Scientist: The target is a DUF7716 domain-containing protein. What is its binding site like?

Colleague: It spans helices, strands and loops, with several acidic side chains alongside a patch of tyrosines, valines and proline.

Scientist: The target sequence is: MLNTGQAGNTTLADIVTLALGLDTGSDEVRDGFPCIYSRLDPETLEGTLECMLERYPVVVDDREVYPEPVVEGGHGLIYYGQQFIDVIDAARSQLDGESVEPFIQALNHYRDNDDFMDF

The starting 65-residue minibinder is: MSELSRKAFRKEWRRKIFLAYQQFRFSKNPRIRELADESLAALRAGDYETAIEKYEELRELLRSQ

Backbone model:
């Protein structure tokens, strides 16, 4: 479930596809899915966005300590893993297909509105 | 509170509660695990008042350890 760190040159579309192969309704998958980071900070997420999967930051003395590859690569947080899985799961329950694009729409909707997208 | 301020408020509390949950969900202290779980559950339900209350109780317990 956790990423391979510096080996992960992957796209947001690939990550959505990975998640669709999982039981997104389970607490184990939701709690264990890594955070999504990127060197870019786009206003609108696209499936081609280059991403890195890494563990959550930890809080030490009220400071967030990010994984070394995230810091060294200049990455910022795009989605917490728990939140990403919840969005995928909510959208999945409303869709009949495995096309990535509706899930990208749902991820953008949630980022903009703090609410799950209705299809 | 303005709409922009509400979004910033929610974003900040999501960050705090997600990180606390991930950091403490395997704590050896069952009360710490319970508070982290309850805080996250309330957050996911949109009940920020309860979520924050449980988070603050968690922080107090951590200080008393």
């Amino acid at each position: 479930m956790l990423n391979t760190g510096q080996a992960g040159n992957t796209t947001l579309a690939d990550i959505v596809t990975l998640a669709l192969g999982l039981d997104t309704g389970s607490d184990e998958v939701r709690d264990g899915f890594p955070c999504i980071y990127s060197r870019l900070d786009p206003e609108t997420l696209e499936g081609t966005l280059e991403c890195m999967l890494e563990r959550y930051p930890v809080v030490v003395d009220d400071r967030e300590v990010y994984p070394e590859p995230v810091v060294e690569g200049g990455h910022g947080l795009i989605y917490y893993g728990q939140q990403f899985i919840d969005v995928i799961d909510a959208a999945r329950s409303q869709l009949d297909g495995e096309s990535v694009e509706p899930f990208i729409q749902a991820l953008n909707h949630y980022r903009d509105n703090d609410d799950f997208m209705d299809f | 509170m303005s709409e922009l301020s509400r979004k910033a408020f929610r974003k900040e509390w999501r960050r705090k509660i997600f990180l606390a949950y991930q950091q403490f969900r395997f704590s050896k202290n069952p009360r710490i695990r319970e508070l982290a779980d309850e805080s996250l559950a309330a957050l996911r339900a949109g009940d920020y008042e309860t979520a924050i209350e449980k988070y603050e109780e968690l922080r107090e317990l951590l200080r008393s350890q």

How do they meet?

Colleague: Mostly through the binder's first helix. All structures and binding effects here are computed from modelled interfaces, not measured. Each variant is compared with the baseline, the best design so far.

Scientist: In that helix, Arg15 forms a salt bridge with target Glu64, while Tyr21 hydrogen-bonds to target Asp31 and touches Gln82. What does Arg15→Tyr/Tyr21→Leu do?

Colleague: Predicted binding is greatly reduced, and no reliable bound arrangement emerges. Losing both a charge pair and a hydrogen bond may explain it.

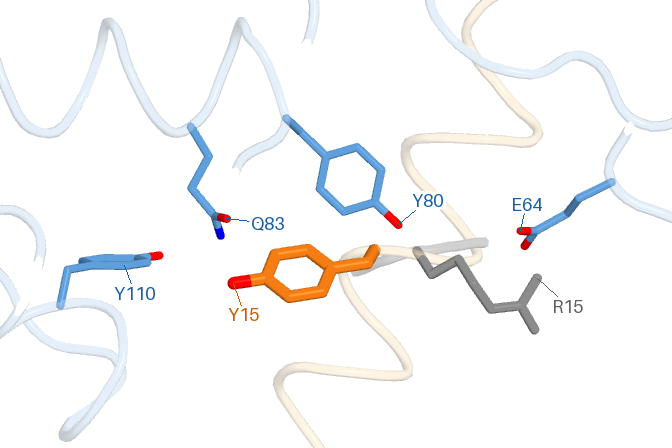
Arg15→Tyr overlaid on the earlier pose near target Glu64, Tyr80, Gln83 and Tyr110, with the old side chain gray, the new orange and target residues blue. These views use one predicted model apiece and draw its polar contacts as dashes; only those that persist from model to model count as bonds in the text.

Scientist: And Gln22→Val/Leu40→Asn? Gln22 lies against target Tyr56 and hydrogen-bonds to Gln82 and the Asp31 backbone. Leu40, in the binder's second helix, grazes target Gln82.

Colleague: This is predicted to be strongly deleterious. The binder's placement becomes uncertain, perhaps because valine's side chain cannot hydrogen-bond, though Asn40 may contribute.

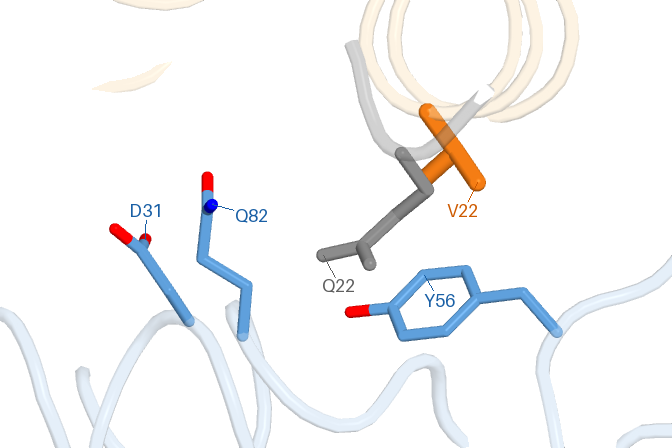
Gln22→Val beside target Asp31, Tyr56 and Gln82.

Scientist: What about Arg15→Lys/Arg59→Asn? Arg15 pairs with target Glu64, and third-helix Arg59 with target Asp62.

Colleague: Predicted binding is sharply reduced, with no dependable pose. Lysine keeps the charge, so arginine's reach and forked tip may matter, but the substitutions cannot be separated.

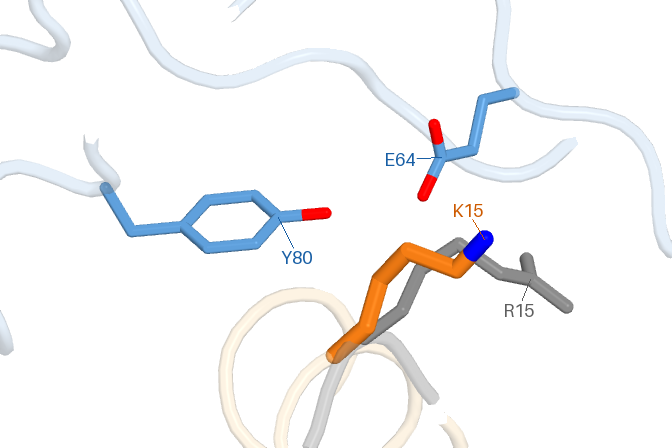
Arg15→Lys beside target Glu64 and Tyr80.

Scientist: Binder Gln23 hydrogen-bonds to the target's Val59 backbone. Second-helix Arg44 bridges to target Asp86 and rests against the like-charged Arg30. How does Gln23→Asp/Arg44→Trp fare?

Colleague: It is predicted to be highly deleterious, leaving the complex unresolved. Tryptophan forfeits the salt bridge and aspartate adds negative charge near an acidic surface; either could hurt.

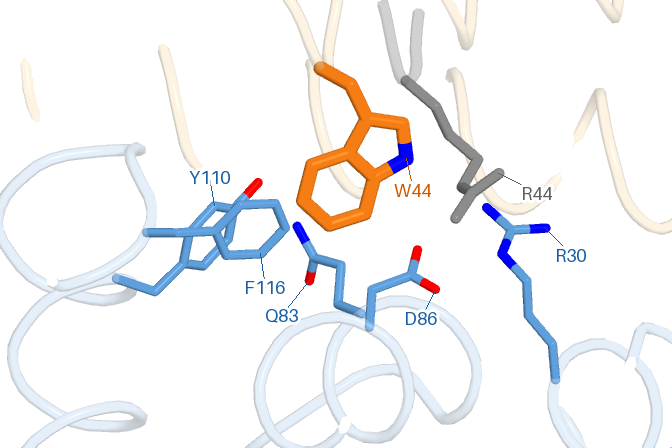
Arg44→Trp among target Arg30, Gln83, Asp86, Tyr110 and Phe116.

Scientist: And Leu4→Glu/Phe18→Ile, in the first helix? Leu4 has no persistent target contact, while Phe18 leans on target Tyr80 and Gln83.

Colleague: Predicted binding is greatly improved, and this becomes the baseline. Ile18 keeps both partners and adds target Tyr56 and Gln82, suggesting that a compact, branched side chain fits better than a ring. Glu4 makes no lasting contact, but could help indirectly.

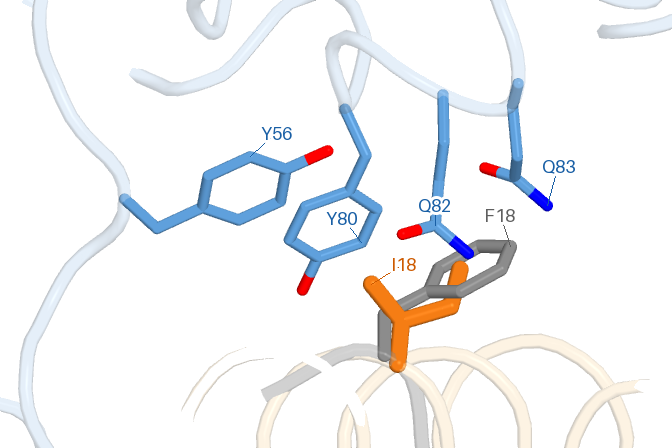
Phe18→Ile among target Tyr56, Tyr80, Gln82 and Gln83.

Scientist: Arg25, in a binder loop, now forms a salt bridge with target Asp31. Third-helix Glu53 has no regular target partner. What of Arg25→Met/Glu53→Arg?

Colleague: Predicted binding is essentially unchanged, so the baseline stays. Met25 still touches Asp31, and binder Lys7 gains a hydrogen bond to the target's Asp112 backbone. The salt bridge seems dispensable here, or its loss is offset.

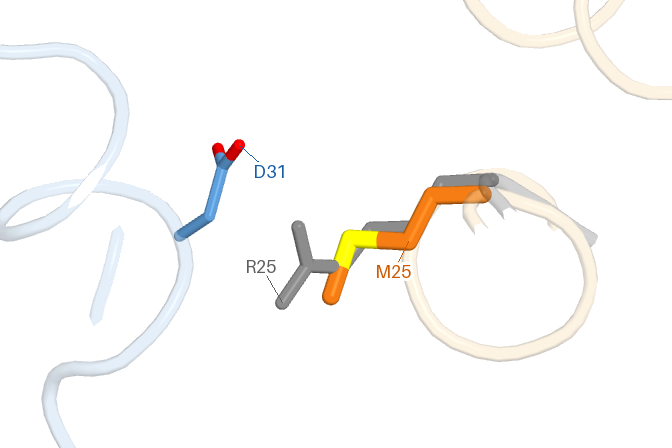
Arg25→Met beside target Asp31.

Scientist: Arg44→Met/Arg59→Glu replaces the arginines paired with target Asp86 and Asp62. What happens?

Colleague: The pair is predicted to be strongly deleterious. Met44 only brushes Asp86, and Glu59 puts like charge near Asp62. Binder Arg10 and Arg14 lose their salt bridges to target Asp114, and Ile18 loses target Gln82. Poorer charge matching is the likely cause.

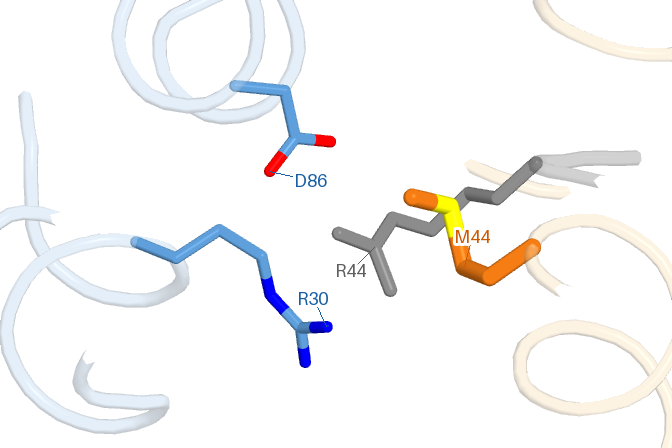
Arg44→Met beside target Arg30 and Asp86.

Scientist: And Arg44→Met/Arg59→Tyr, at those same salt bridges?

Colleague: Again, predicted binding is greatly reduced. Met44 lies against target Asp86, Tyr59 finds no stable partner, and target Gln82 packs with binder Gln22 instead of Ile18. No negative charge is added, which points toward the lost bridges.

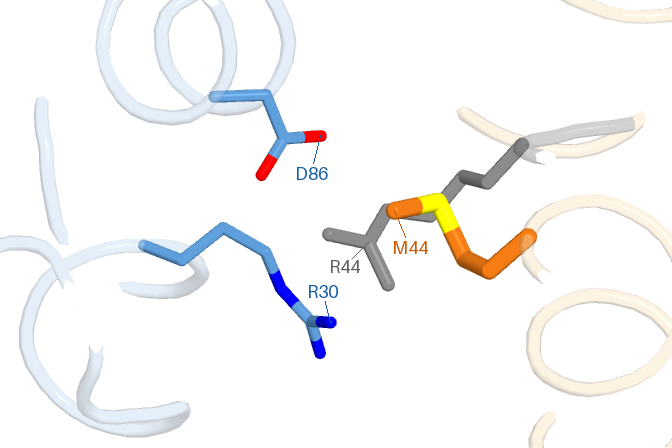
Arg44→Met with target Arg30 and Asp86.

Scientist: What about Gln22→Lys/Arg44→Tyr? Gln22 hydrogen-bonds to target Asp31 and Gln82, while Arg44 pairs with target Asp86.

Colleague: It is predicted to be severely deleterious, with no trustworthy docking. Lysine cannot both donate and accept hydrogen bonds as glutamine does, and tyrosine lacks arginine's charge; both may matter.

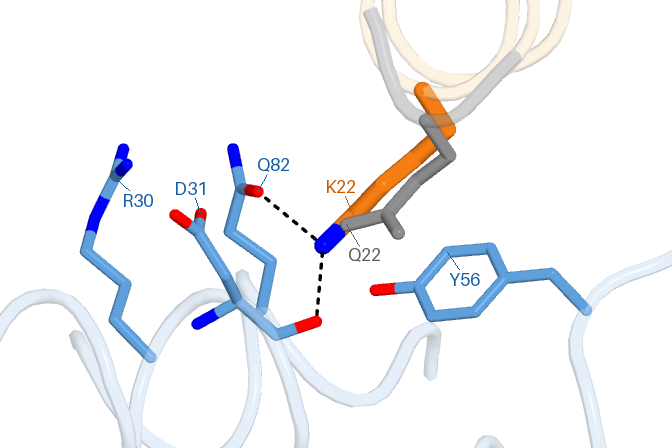
Gln22→Lys among target Arg30, Asp31, Tyr56 and Gln82.

Scientist: And Gln22→Phe/Arg44→Asn, involving the same contacts?

Colleague: Predicted binding is heavily reduced and the pose is uncertain. Phenylalanine lacks the hydrogen-bonding amide, and short, uncharged asparagine probably cannot replace the link to target Asp86.

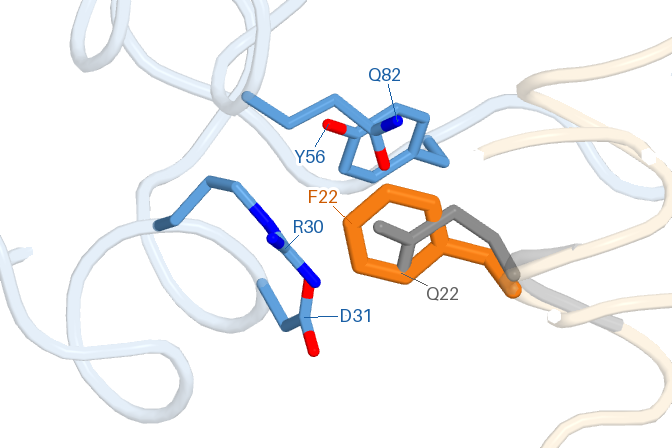
Gln22→Phe overlaid on the earlier pose near target Arg30, Asp31, Tyr56 and Gln82.

Scientist: First-helix Leu19 nestles against target Pro57, Val59, Glu64 and Tyr80, and binder Arg25 pairs with target Asp31. How does Leu19→His/Arg25→Asn do?

Colleague: It is predicted to be strongly deleterious, and the binder cannot be placed reliably. Polar histidine may suit this largely nonpolar patch poorly, although Asn25 could share responsibility.

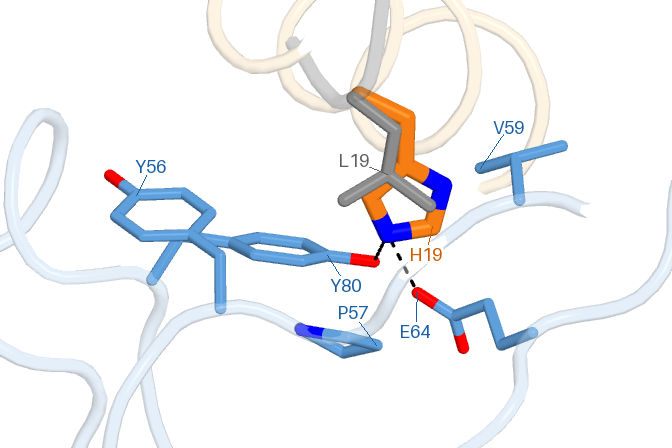
Leu19→His among target Tyr56, Pro57, Val59, Glu64 and Tyr80.

Scientist: And Ile18→Trp/Gln23→Leu? Ile18 sits among target Tyr56, Tyr80, Gln82 and Gln83, while Gln23 only skims target Val59 in this baseline.

Colleague: Predicted binding is greatly reduced, without a well-defined complex. Tryptophan may be too bulky, consistent with the earlier move away from phenylalanine, but Leu23 also removes a polar group.

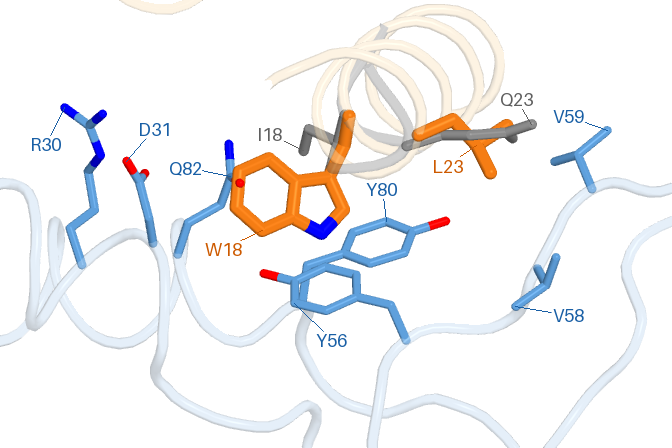
Ile18→Trp/Gln23→Leu overlaid on the earlier pose near target Tyr56, Val58, Val59, Tyr80 and Gln82.

Scientist: Arg15→Met/Tyr21→Lys changes the partners of target Glu64 and Asp31. What follows?

Colleague: The variant is predicted to be highly deleterious, and no convincing pose appears. Methionine cannot form a salt bridge, and flexible lysine may be a poor stand-in for tyrosine's ring and hydroxyl.

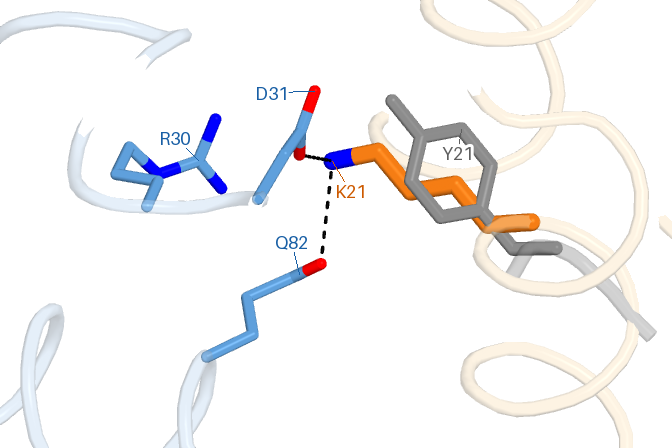
Tyr21→Lys beside target Arg30, Asp31 and Gln82.

Scientist: What about Leu19→Ile/Arg59→Leu? Leu19 touches target Pro57, Val59, Glu64 and Tyr80, and Arg59 pairs with target Asp62.

Colleague: This is predicted to be beneficial and becomes the baseline. Ile19 keeps those contacts except Val59, while Leu59 has no consistent target partner. Binder Lys7 hydrogen-bonds to the target's Asp112 backbone, and binder Gln23 gains contact with target Val58. Isoleucine may seat the helix better, though neither substitution can be credited alone.

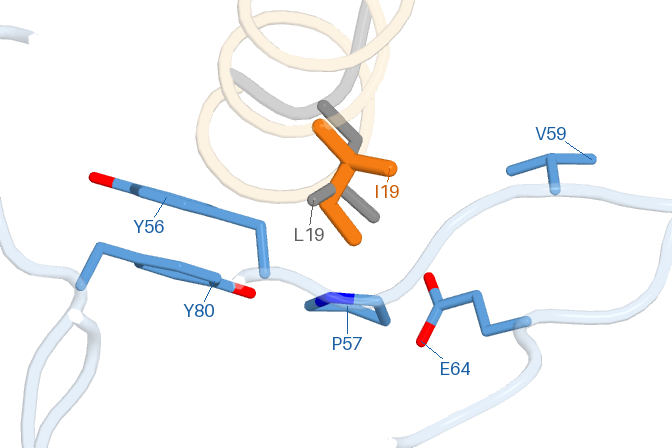
Leu19→Ile among target Tyr56, Pro57, Val59, Glu64 and Tyr80.

Scientist: And Ala8→Glu/Arg25→Met? First-helix Ala8 makes no sustained target contact, and Arg25 now simply rests against target Asp31.

Colleague: Predicted binding is reduced. Met25 still touches Asp31 and Glu8 gains no partner, so the contacts do not explain it.

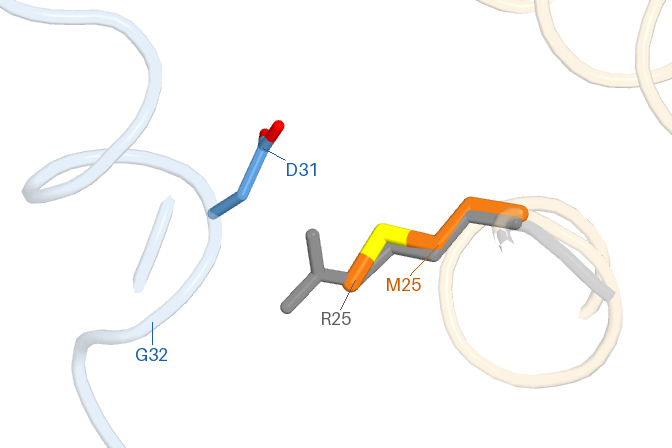
Arg25→Met beside target Asp31 and Gly32.

Scientist: Binder Lys7 and Gln23 hydrogen-bond to the target backbone at Asp112 and Val59, respectively. What does Lys7→Phe/Gln23→Glu do?

Colleague: It is predicted to be strongly deleterious. Phe7 lies along target Asp112, Asn113 and Asp114, while Glu23 hardly reaches Val59. Both hydrogen bonds disappear, and the shift toward negative charge probably suits this acidic site poorly.

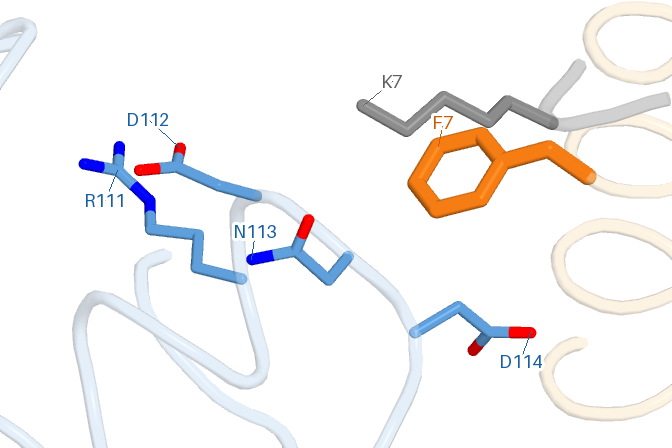
Lys7→Phe beside target Arg111, Asp112, Asn113 and Asp114.

Scientist: Which design is best overall?

Colleague: The one carrying Leu4→Glu/Phe18→Ile/Leu19→Ile/Arg59→Leu. Its predicted binding is greatly improved over the start, and its interface is confidently modelled.

Its sequence is: MSEESRKAFRKEWRRKIIIAYQQFRFSKNPRIRELADESLAALRAGDYETAIEKYEELLELLRSQ

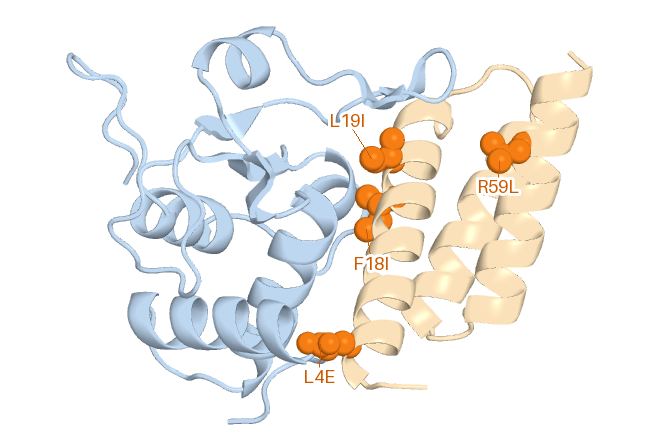
The final complex, with the target pale blue, the binder pale orange and side chains differing from the start as orange spheres.

Scientist: So what does this target want from a binder?

Colleague: The predictions favor compact, branched hydrophobic side chains at binder positions 18 and 19, against the target's Tyr56, Pro57 and Tyr80 patch. Beside them, they favor hydrogen bonding: Tyr21 to target Asp31, Gln22 to target Gln82 and the Asp31 backbone, and Gln23 and Lys7 to the target backbone at Val59 and Asp112.

They also favor arginines facing target acids: positions 10 and 14 at Asp114, 15 at Glu64, and 44 at Asp86. The salt bridge from binder position 59 appears dispensable.

They disfavor variants with bulky rings at 18, histidine at 19, acids at 23, or replacements for Arg15, Tyr21, Gln22 or Arg44. Because the substitutions come in pairs, each single-position preference remains an inference.